Student: The target is the peptide maturation system acyl carrier-related protein from Dorea longicatena.

Target sequence: MNEEEKLKQIIIKVGGDYEYIRAHPKEKLLGRKIGLWARDLLIIYFEIKKELNINIPENMIINGEFDTYEGIEKIVMDN

Starting nanobody, numbered sequentially along its chain: EVQLVESGGGVVQPGGSLRLSCVASRITSRLPFMAWYRQTPGNQRDWLATIFGRDSIFYADSVKGRFTVSRDNAKNTVYLQMNSLRPEDTALYYCRDLINEYWGQGTLVTVSS

Here is the predicted structure of the unmutated complex.
């Protein structure tokens, strides 16, 4: 299973609407339209590290790269 | 291990303001997922606010509108700005690293005339 498919499964696992989320890649995951919960984003963080064996730089997170699908996809694909 | 250090507590009159700071002991730790709590004697720690990533910030109803969380990436510091302080805000205030589940030692805030 490639990295993009694993990311899809991680989003589905936390109850995310993958089709909507992928279609709106700049929308905030914790925002009202997507509506993931804070704990869901923590789960996504740990699942990416575990399932994809990626070390996520904390600087990218505090700079907003973990706030949206676009940012998370970039983190996943650039590794 | 990462240790958290809160600071900025003190004694203030009702209606006053204080700004608390939270830093990680490890210079590379940025506290990307962090929360503020407080505790009064004989009670459990109460959640106050959470900051996720750059600016996804959530507040407990009891402090919404009075407390503001912010991040200063240049100083590697997360802040809790507390305004319109009331005697019931007297407590030991903690930051928590939500990734590693570490607590700080706390900083005491006393609101009294």
């Amino acid at each position: 299973m490639n990295e993009e498919e694993k990311l899809k499964q991680i989003i589905i696992k936390v109850g995310g609407d993958y089709e909507y989320i992928r279609a709106h890649p700049k929308e905030k995951l914790l925002g009202r339209k997507i509506g993931l919960w804070a704990r869901d984003l923590l789960i996504i963080y740990f699942e990416i590290k575990k399932e994809l064996n990626i070390n996520i730089p904390e600087n990218m997170i505090i700079n907003g790269e973990f706030d949206t699908y676009e940012g998370i996809e970039k983190i996943v694909m650039d590794n | 291990e990462v240790q958290l250090v809160e600071s900025g507590g003190g004694v203030v009159q009702p209606g006053g303001s204080l700004r608390l700071s939270c830093v990680a002991s490890r210079i590379t730790s940025r506290l990307p997922f962090m929360a503020w709590y407080r505790q009064t004697p004989g009670n459990q720690r109460d959640w106050l606010a959470t900051i996720f990533g750059r600016d996804s910030i959530f507040y407990a109803d009891s402090v919404k509108g009075r407390f503001t969380v912010s991040r200063d990436n240049a100083k590697n510091t997360v802040y809790l700005q507390m305004n319109s302080l009331r005697p019931e805000d007297t407590a030991l205030y903690y930051c928590r690293d939500l990734i590693n589940e570490y607590w700080g030692q706390g900083t005491l805030v006393t609101v009294s005339s």

Tutor: Every structure and binding effect here is predicted by computer, not measured.

Student: What happens with phenylalanine 52 to leucine, glycine 53 to serine and arginine 54 to proline, all in the binder's CDR2 loop?

Tutor: The predicted effect is strongly negative, and no reliable binding pose emerges. In the starting design, Phe52 rests against the target's Leu30, Ala38, Leu41 and Leu42, Arg54 lies against its Asn63 and Gly64, and Gly53 makes little contact. This step cannot separate the swaps.

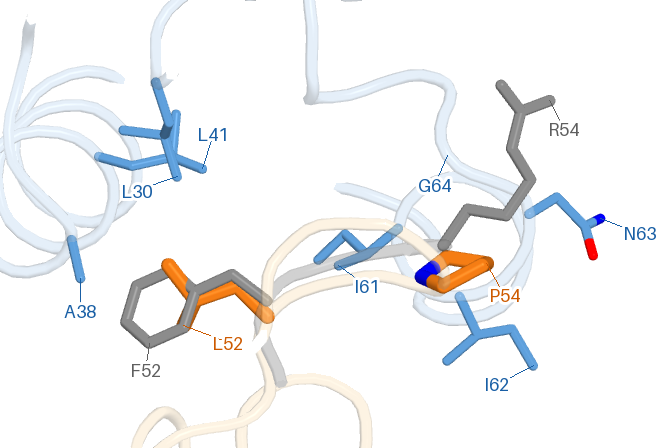
Phenylalanine 52 to leucine and arginine 54 to proline near the target's Leu41 and Asn63, with old side chains gray, new ones orange and target residues blue. Only one of the repeated predictions is pictured each time, with dashes for its possible hydrogen bonds; the discussion ignores those that don't recur across predictions.

Student: And arginine 30 to tyrosine in CDR1, with phenylalanine 52 to isoleucine?

Tutor: Again the predicted effect is very negative, with no dependable pose. The original Arg30 lies along the target's Glu58, Asn59 and Ile62, hydrogen bonding to Asn59 and, through its backbone, to Glu58. A rigid ring may fit poorly there, but either swap could be responsible.

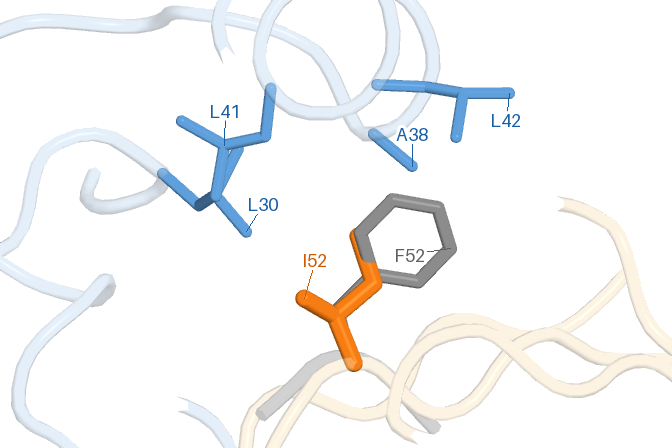
Phenylalanine 52 to isoleucine beside the target's Leu30, Ala38, Leu41 and Leu42.

Student: What if phenylalanine 52 to isoleucine comes with serine 56 to aspartate in CDR2?

Tutor: That has a positive predicted effect and becomes the current lead. Ile52 keeps only the contact with the target's Ala38. Where Ser56 hardly touched, Asp56 forms a salt bridge with the target's Lys28 and meets Leu30, though it sits near the like-charged Asp67. Elsewhere, the binder's Phe33 reaches Leu41, Phe58 reaches Ala38, and Arg54 hydrogen bonds to Asn63's backbone. Perhaps a smaller residue 52 lets its neighbors settle closer, but the swaps share the credit.

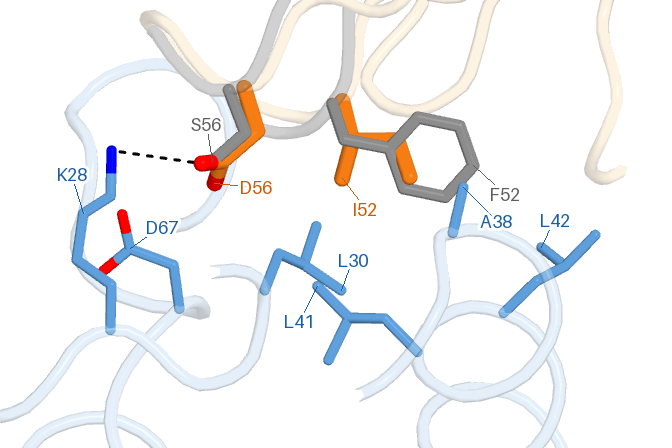
Phenylalanine 52 to isoleucine and serine 56 to aspartate, with the target's Lys28, Leu30, Ala38 and Asp67.

Student: How does arginine 54 to proline fare alone?

Tutor: Its predicted effect is heavily negative, leaving no trustworthy pose. Proline cannot make arginine's hydrogen bond to the target's Asn63, and its ring restricts the backbone, which probably distorts CDR2. It could also account for the first step's result.

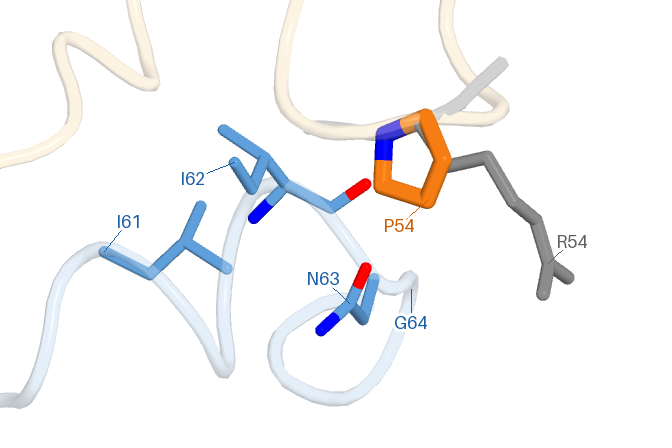
Arginine 54 to proline, overlaid on the earlier pose near the target's Asn63 and Gly64.

Student: What about aspartate 56 to serine and phenylalanine 58 to glutamine in CDR2, plus asparagine 100 to arginine in CDR3?

Tutor: The predicted effect is strongly positive, making this the current lead. Ser56 gives up the Lys28 salt bridge but hydrogen bonds to the target's Asp67, which aspartate would tend to repel. Gln58 trades the target's Leu30 for Trp37, stays against Ala38 and hydrogen bonds to its backbone. Asn100 had no stable partner, whereas Arg100 forms a salt bridge with the target's Glu58.

The binder's Thr50 also gains contact with Ala38, Ile52 reaches Leu41, and Asp55 adds a backbone hydrogen bond to Asp67. Better polar pairing is a plausible cause, though no swap is isolated.

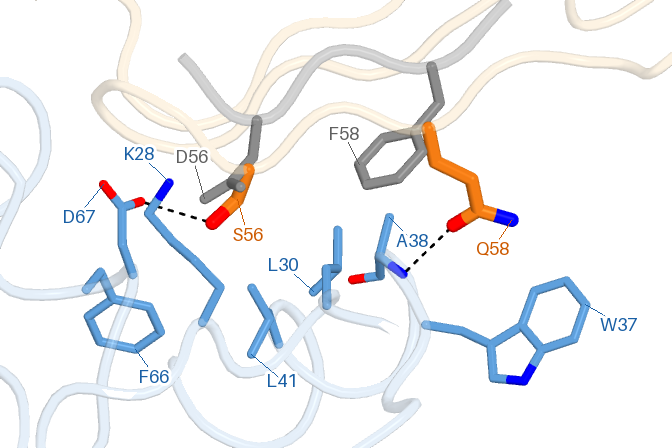
Aspartate 56 to serine and phenylalanine 58 to glutamine, with the target's Leu30, Trp37, Ala38 and Asp67.

Student: Suppose we then change the binder's glutamine 58 to aspartate?

Tutor: The predicted effect is negative. Aspartate keeps the contacts with the target's Trp37 and Ala38, hydrogen bond included, but the binder's Asp55 loses its backbone bond to Asp67. A short, charged side chain may suit this largely nonpolar spot less than a neutral amide.

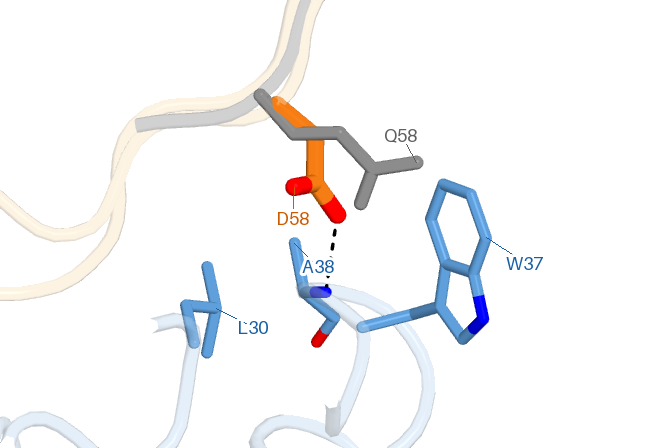
Glutamine 58 to aspartate beside the target's Leu30, Trp37 and Ala38.

Student: And serine 29 to lysine, in CDR1?

Tutor: It has a negative predicted effect. Both residues only graze the target's Glu58, so the added charge finds no salt bridge. The contacts do not explain the decline.

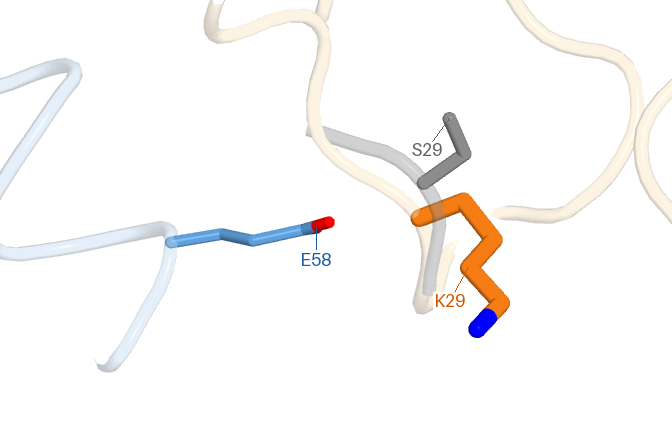
Serine 29 to lysine near the target's Glu58.

Student: How about threonine 28 to valine in CDR1, serine 56 to glutamine, and isoleucine 99 to valine in CDR3?

Tutor: Together their predicted effect is negative. The binder's residue 28 stays peripheral. Gln56 bonds to the backbone of the target's Leu29 and Leu30 but drops serine's hydrogen bond to Asp67. Val99 retains the target's Tyr45 and loses Phe46, presumably because it is shorter. The binder's Asp55 also loses its backbone bond, and Arg54 nears the like-charged Lys28. New hydrogen bonds evidently need not improve a design.

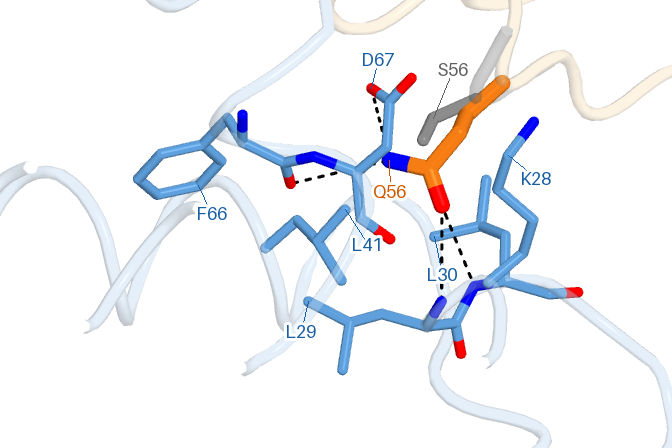
Serine 56 to glutamine, with the target's Leu29, Leu30 and Asp67.

Student: What comes of leucine 31 to aspartate in CDR1, with isoleucine 52 to glutamate and isoleucine 57 to glutamine in CDR2?

Tutor: A large negative effect is predicted, without a credible pose. Leu31 and Ile57 scarcely touched the target, but Ile52 sat against its Ala38 and Leu41. Burying a charge there is a likely problem, although the other swaps could disturb the loops.

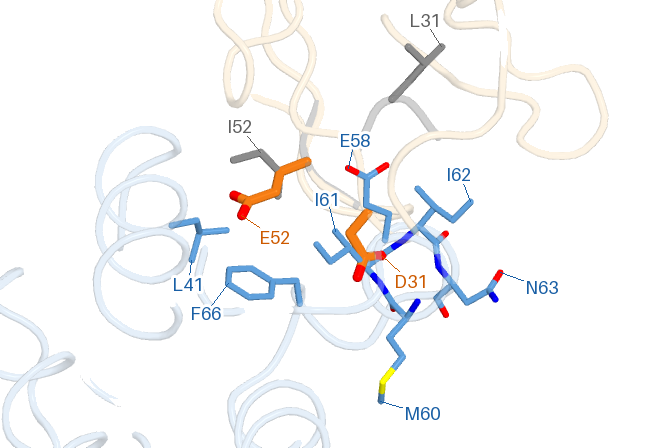
Isoleucine 52 to glutamate and leucine 31 to aspartate, overlaid on the earlier pose near the target's Leu41, Glu58 and Ile62.

Student: And threonine 28 to serine, arginine 54 to serine and glutamine 58 to glutamate?

Tutor: The predicted effect comes out negative. Ser28 remains marginal. Ser54 exchanges the target's Asn63 and Gly64 for a hydrogen bond to Asp67, while Asp55 loses its backbone bond there. The binder's new Glu58 keeps glutamine's contacts. As with aspartate, its charge may be unwelcome, but it is not isolated here.

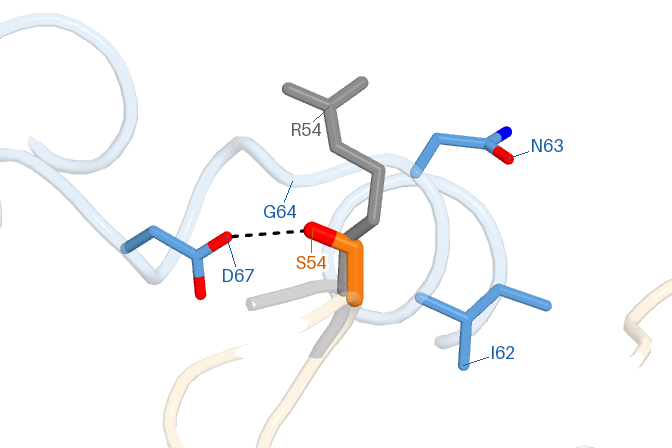
Arginine 54 to serine, with the target's Asn63, Gly64 and Asp67.

Student: What about glycine 53 to tyrosine, aspartate 55 to isoleucine and isoleucine 57 to methionine, all in CDR2?

Tutor: The predicted effect is sharply negative. Tyr53 reaches the target's Ile62, but Ile55 loses aspartate's Lys28 salt bridge and Asp67 backbone bond, and Met57 has no lasting contact. The binder's Phe33 also leaves Tyr45, Arg54 stops resting on Asn63, and Ser56 loses its bond to Asp67. Such scattered losses suggest that added bulk shifts the binder.

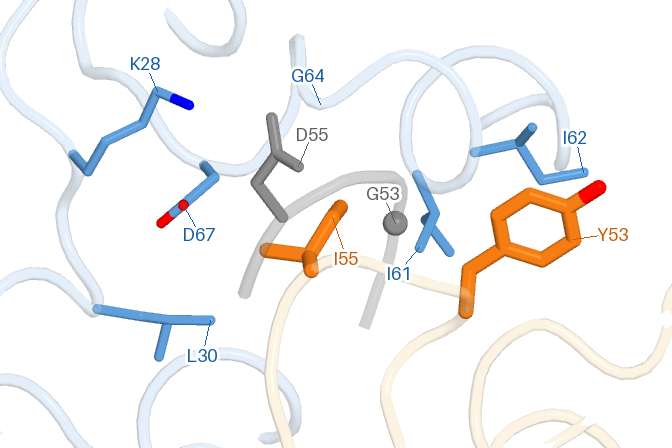
Aspartate 55 to isoleucine and glycine 53 to tyrosine, with the target's Lys28, Ile62 and Asp67.

Student: And proline 32 to leucine in CDR1, with isoleucine 52 to leucine?

Tutor: For that pair, the predicted effect is strongly negative. Leu32 adds the target's Ile62 to proline's contacts with Glu58 and Ile61, while Leu52 keeps Leu41 but loses Ala38. The binder's Trp47 gains Trp37, yet Arg30 loses its hydrogen bonds and Arg54 its packing against Asn63. Proline may hold CDR1 in shape, though Leu52 could contribute too.

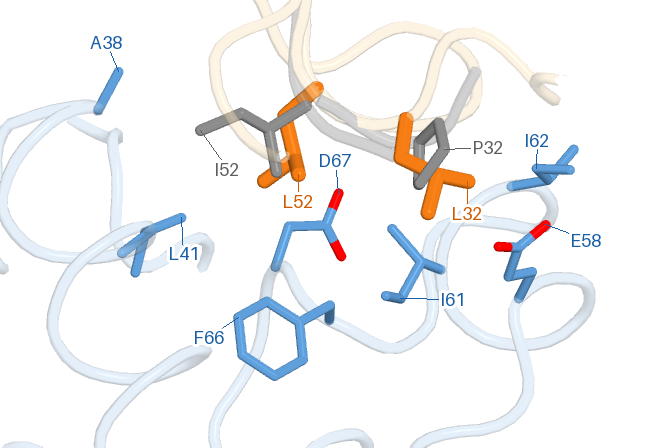
Isoleucine 52 to leucine and proline 32 to leucine, with the target's Ala38, Leu41, Glu58 and Ile61.

Student: What does arginine 30 to alanine do?

Tutor: Its predicted effect is roughly neutral, and the current lead stays. Ala30 keeps the backbone bond to the target's Glu58 and the contact with Ile62, but loses the Asn59 bond. The binder's Ser29 gains a bond to Glu58, while Phe33 leaves Leu41. The backbone seems to matter more here than the long side chain.

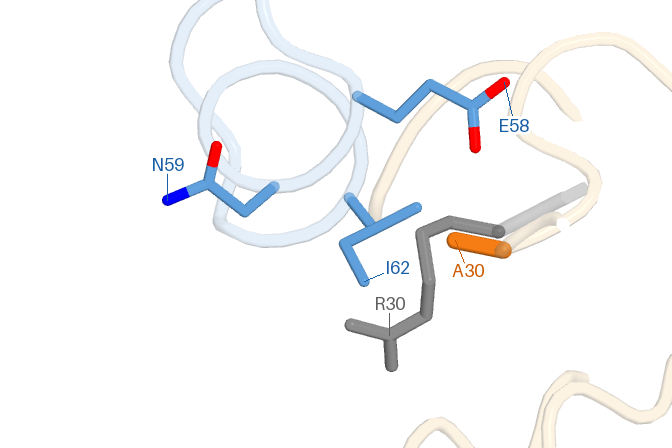
Arginine 30 to alanine beside the target's Glu58, Asn59 and Ile62.

Student: And arginine 30 to glutamine, glycine 53 to histidine and isoleucine 57 to phenylalanine?

Tutor: A strongly negative effect is predicted. Gln30 largely preserves arginine's contacts, and Phe57 only brushes the target's Leu30. His53 presses against the target's Ile62 and Gly64, while the binder's Arg54 loses its packing against Asn63 and Asp55 its links to Lys28 and Asp67. A ring at 53 may crowd the loop, though this remains an inference.

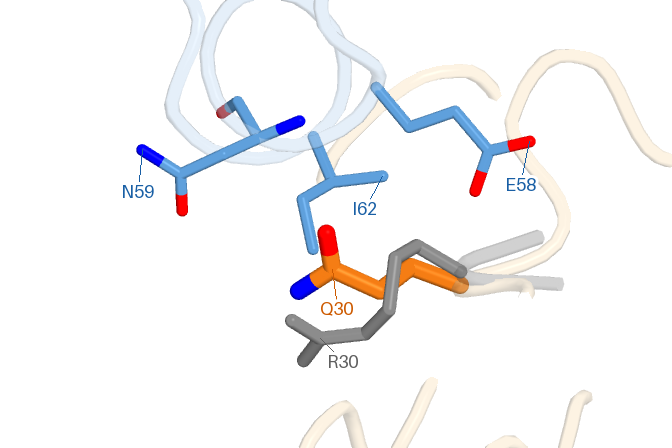
Arginine 30 to glutamine beside the target's Glu58, Asn59 and Ile62.

Student: What about glycine 53 to serine by itself?

Tutor: The predicted effect is positive, and this becomes the current lead. Where glycine barely made contact, Ser53 nestles against the target's Ile62 and hydrogen bonds to Asp67, apparently small enough to fit. Arg54 and Asp55 lose the same contacts as in the histidine variant, so those losses alone cannot explain that result.

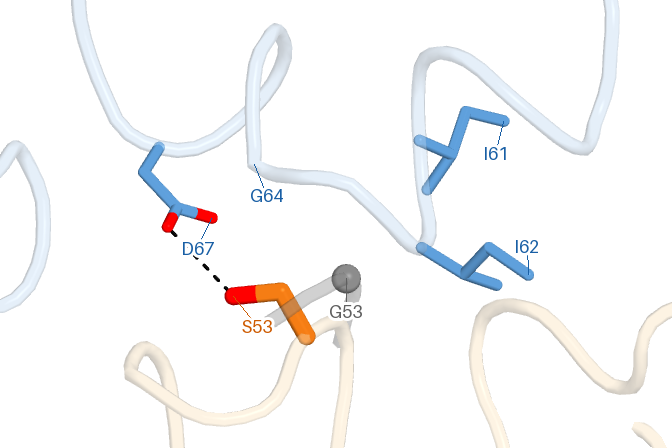
Glycine 53 to serine, with the target's Ile61, Ile62, Gly64 and Asp67.

Student: And phenylalanine 33 to tyrosine in CDR1, with leucine 98 to methionine and isoleucine 99 to tyrosine in CDR3?

Tutor: The predicted effect is severely negative, and no convincing pose remains. Phe33 sat among the target's Leu41, Leu42, Tyr45, Ile61 and Phe66, with Leu98 against Leu42 and Ile99 against Tyr45 and Phe46. Extra bulk or a buried hydroxyl could disrupt this hydrophobic patch, but no single swap can be blamed.

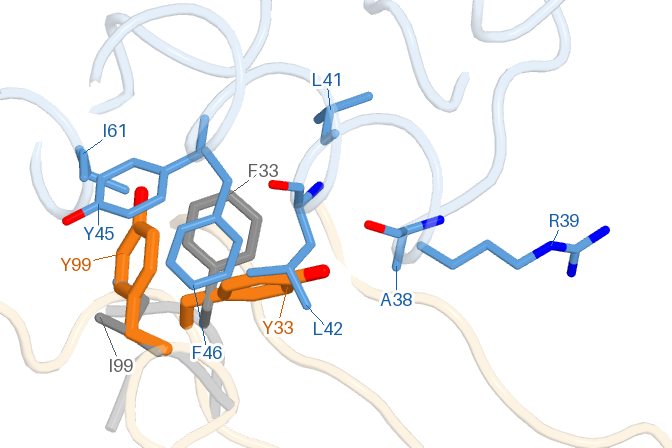
Phenylalanine 33 to tyrosine and isoleucine 99 to tyrosine, overlaid on the earlier pose near the target's Leu42, Tyr45 and Phe46.

Student: Which design is best overall?

Tutor: The lead that gained Ser53 is predicted to be far better than the start, with a confidently modelled interface. It also carries Ile52, Gln58 and Arg100, with position 56 back at serine.

Final sequence: EVQLVESGGGVVQPGGSLRLSCVASRITSRLPFMAWYRQTPGNQRDWLATIISRDSIQYADSVKGRFTVSRDNAKNTVYLQMNSLRPEDTALYYCRDLIREYWGQGTLVTVSS

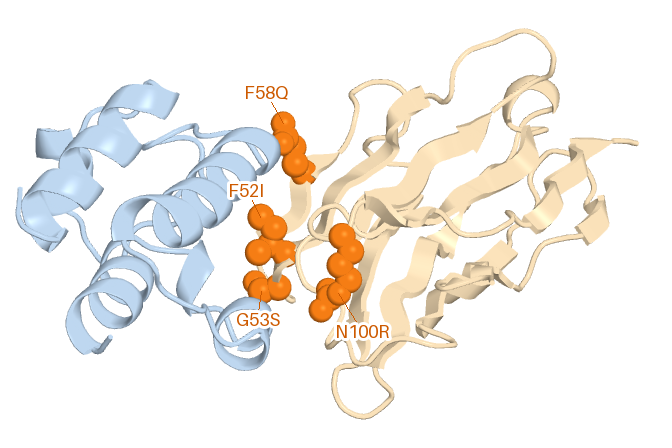
The final complex, with the target pale blue, the binder pale orange and side chains that differ from the start as orange spheres.

Student: So what does this target want from a binder?

Tutor: The predictions favor a hydrophobic center, with the binder's Phe33, Ile52, Leu98 and Ile99 covering the target's Ala38, Leu41, Leu42, Tyr45, Phe46, Ile61 and Phe66. Around it, they favor small hydrogen-bonding side chains at 53 and 56 for the target's Asp67, neutral glutamine at 58 for Trp37 and Ala38, and arginine at 100 for the target's Glu58. Binder position 30 tolerates alanine, with its backbone bond intact, and Pro32 seems worth keeping.

They disfavor proline at 54, aspartate at 58 and lysine at 29. Less certainly, since these came only in combinations, they argue against rings at 30 and 53, a charge at 52, and tyrosines at 33 and 99.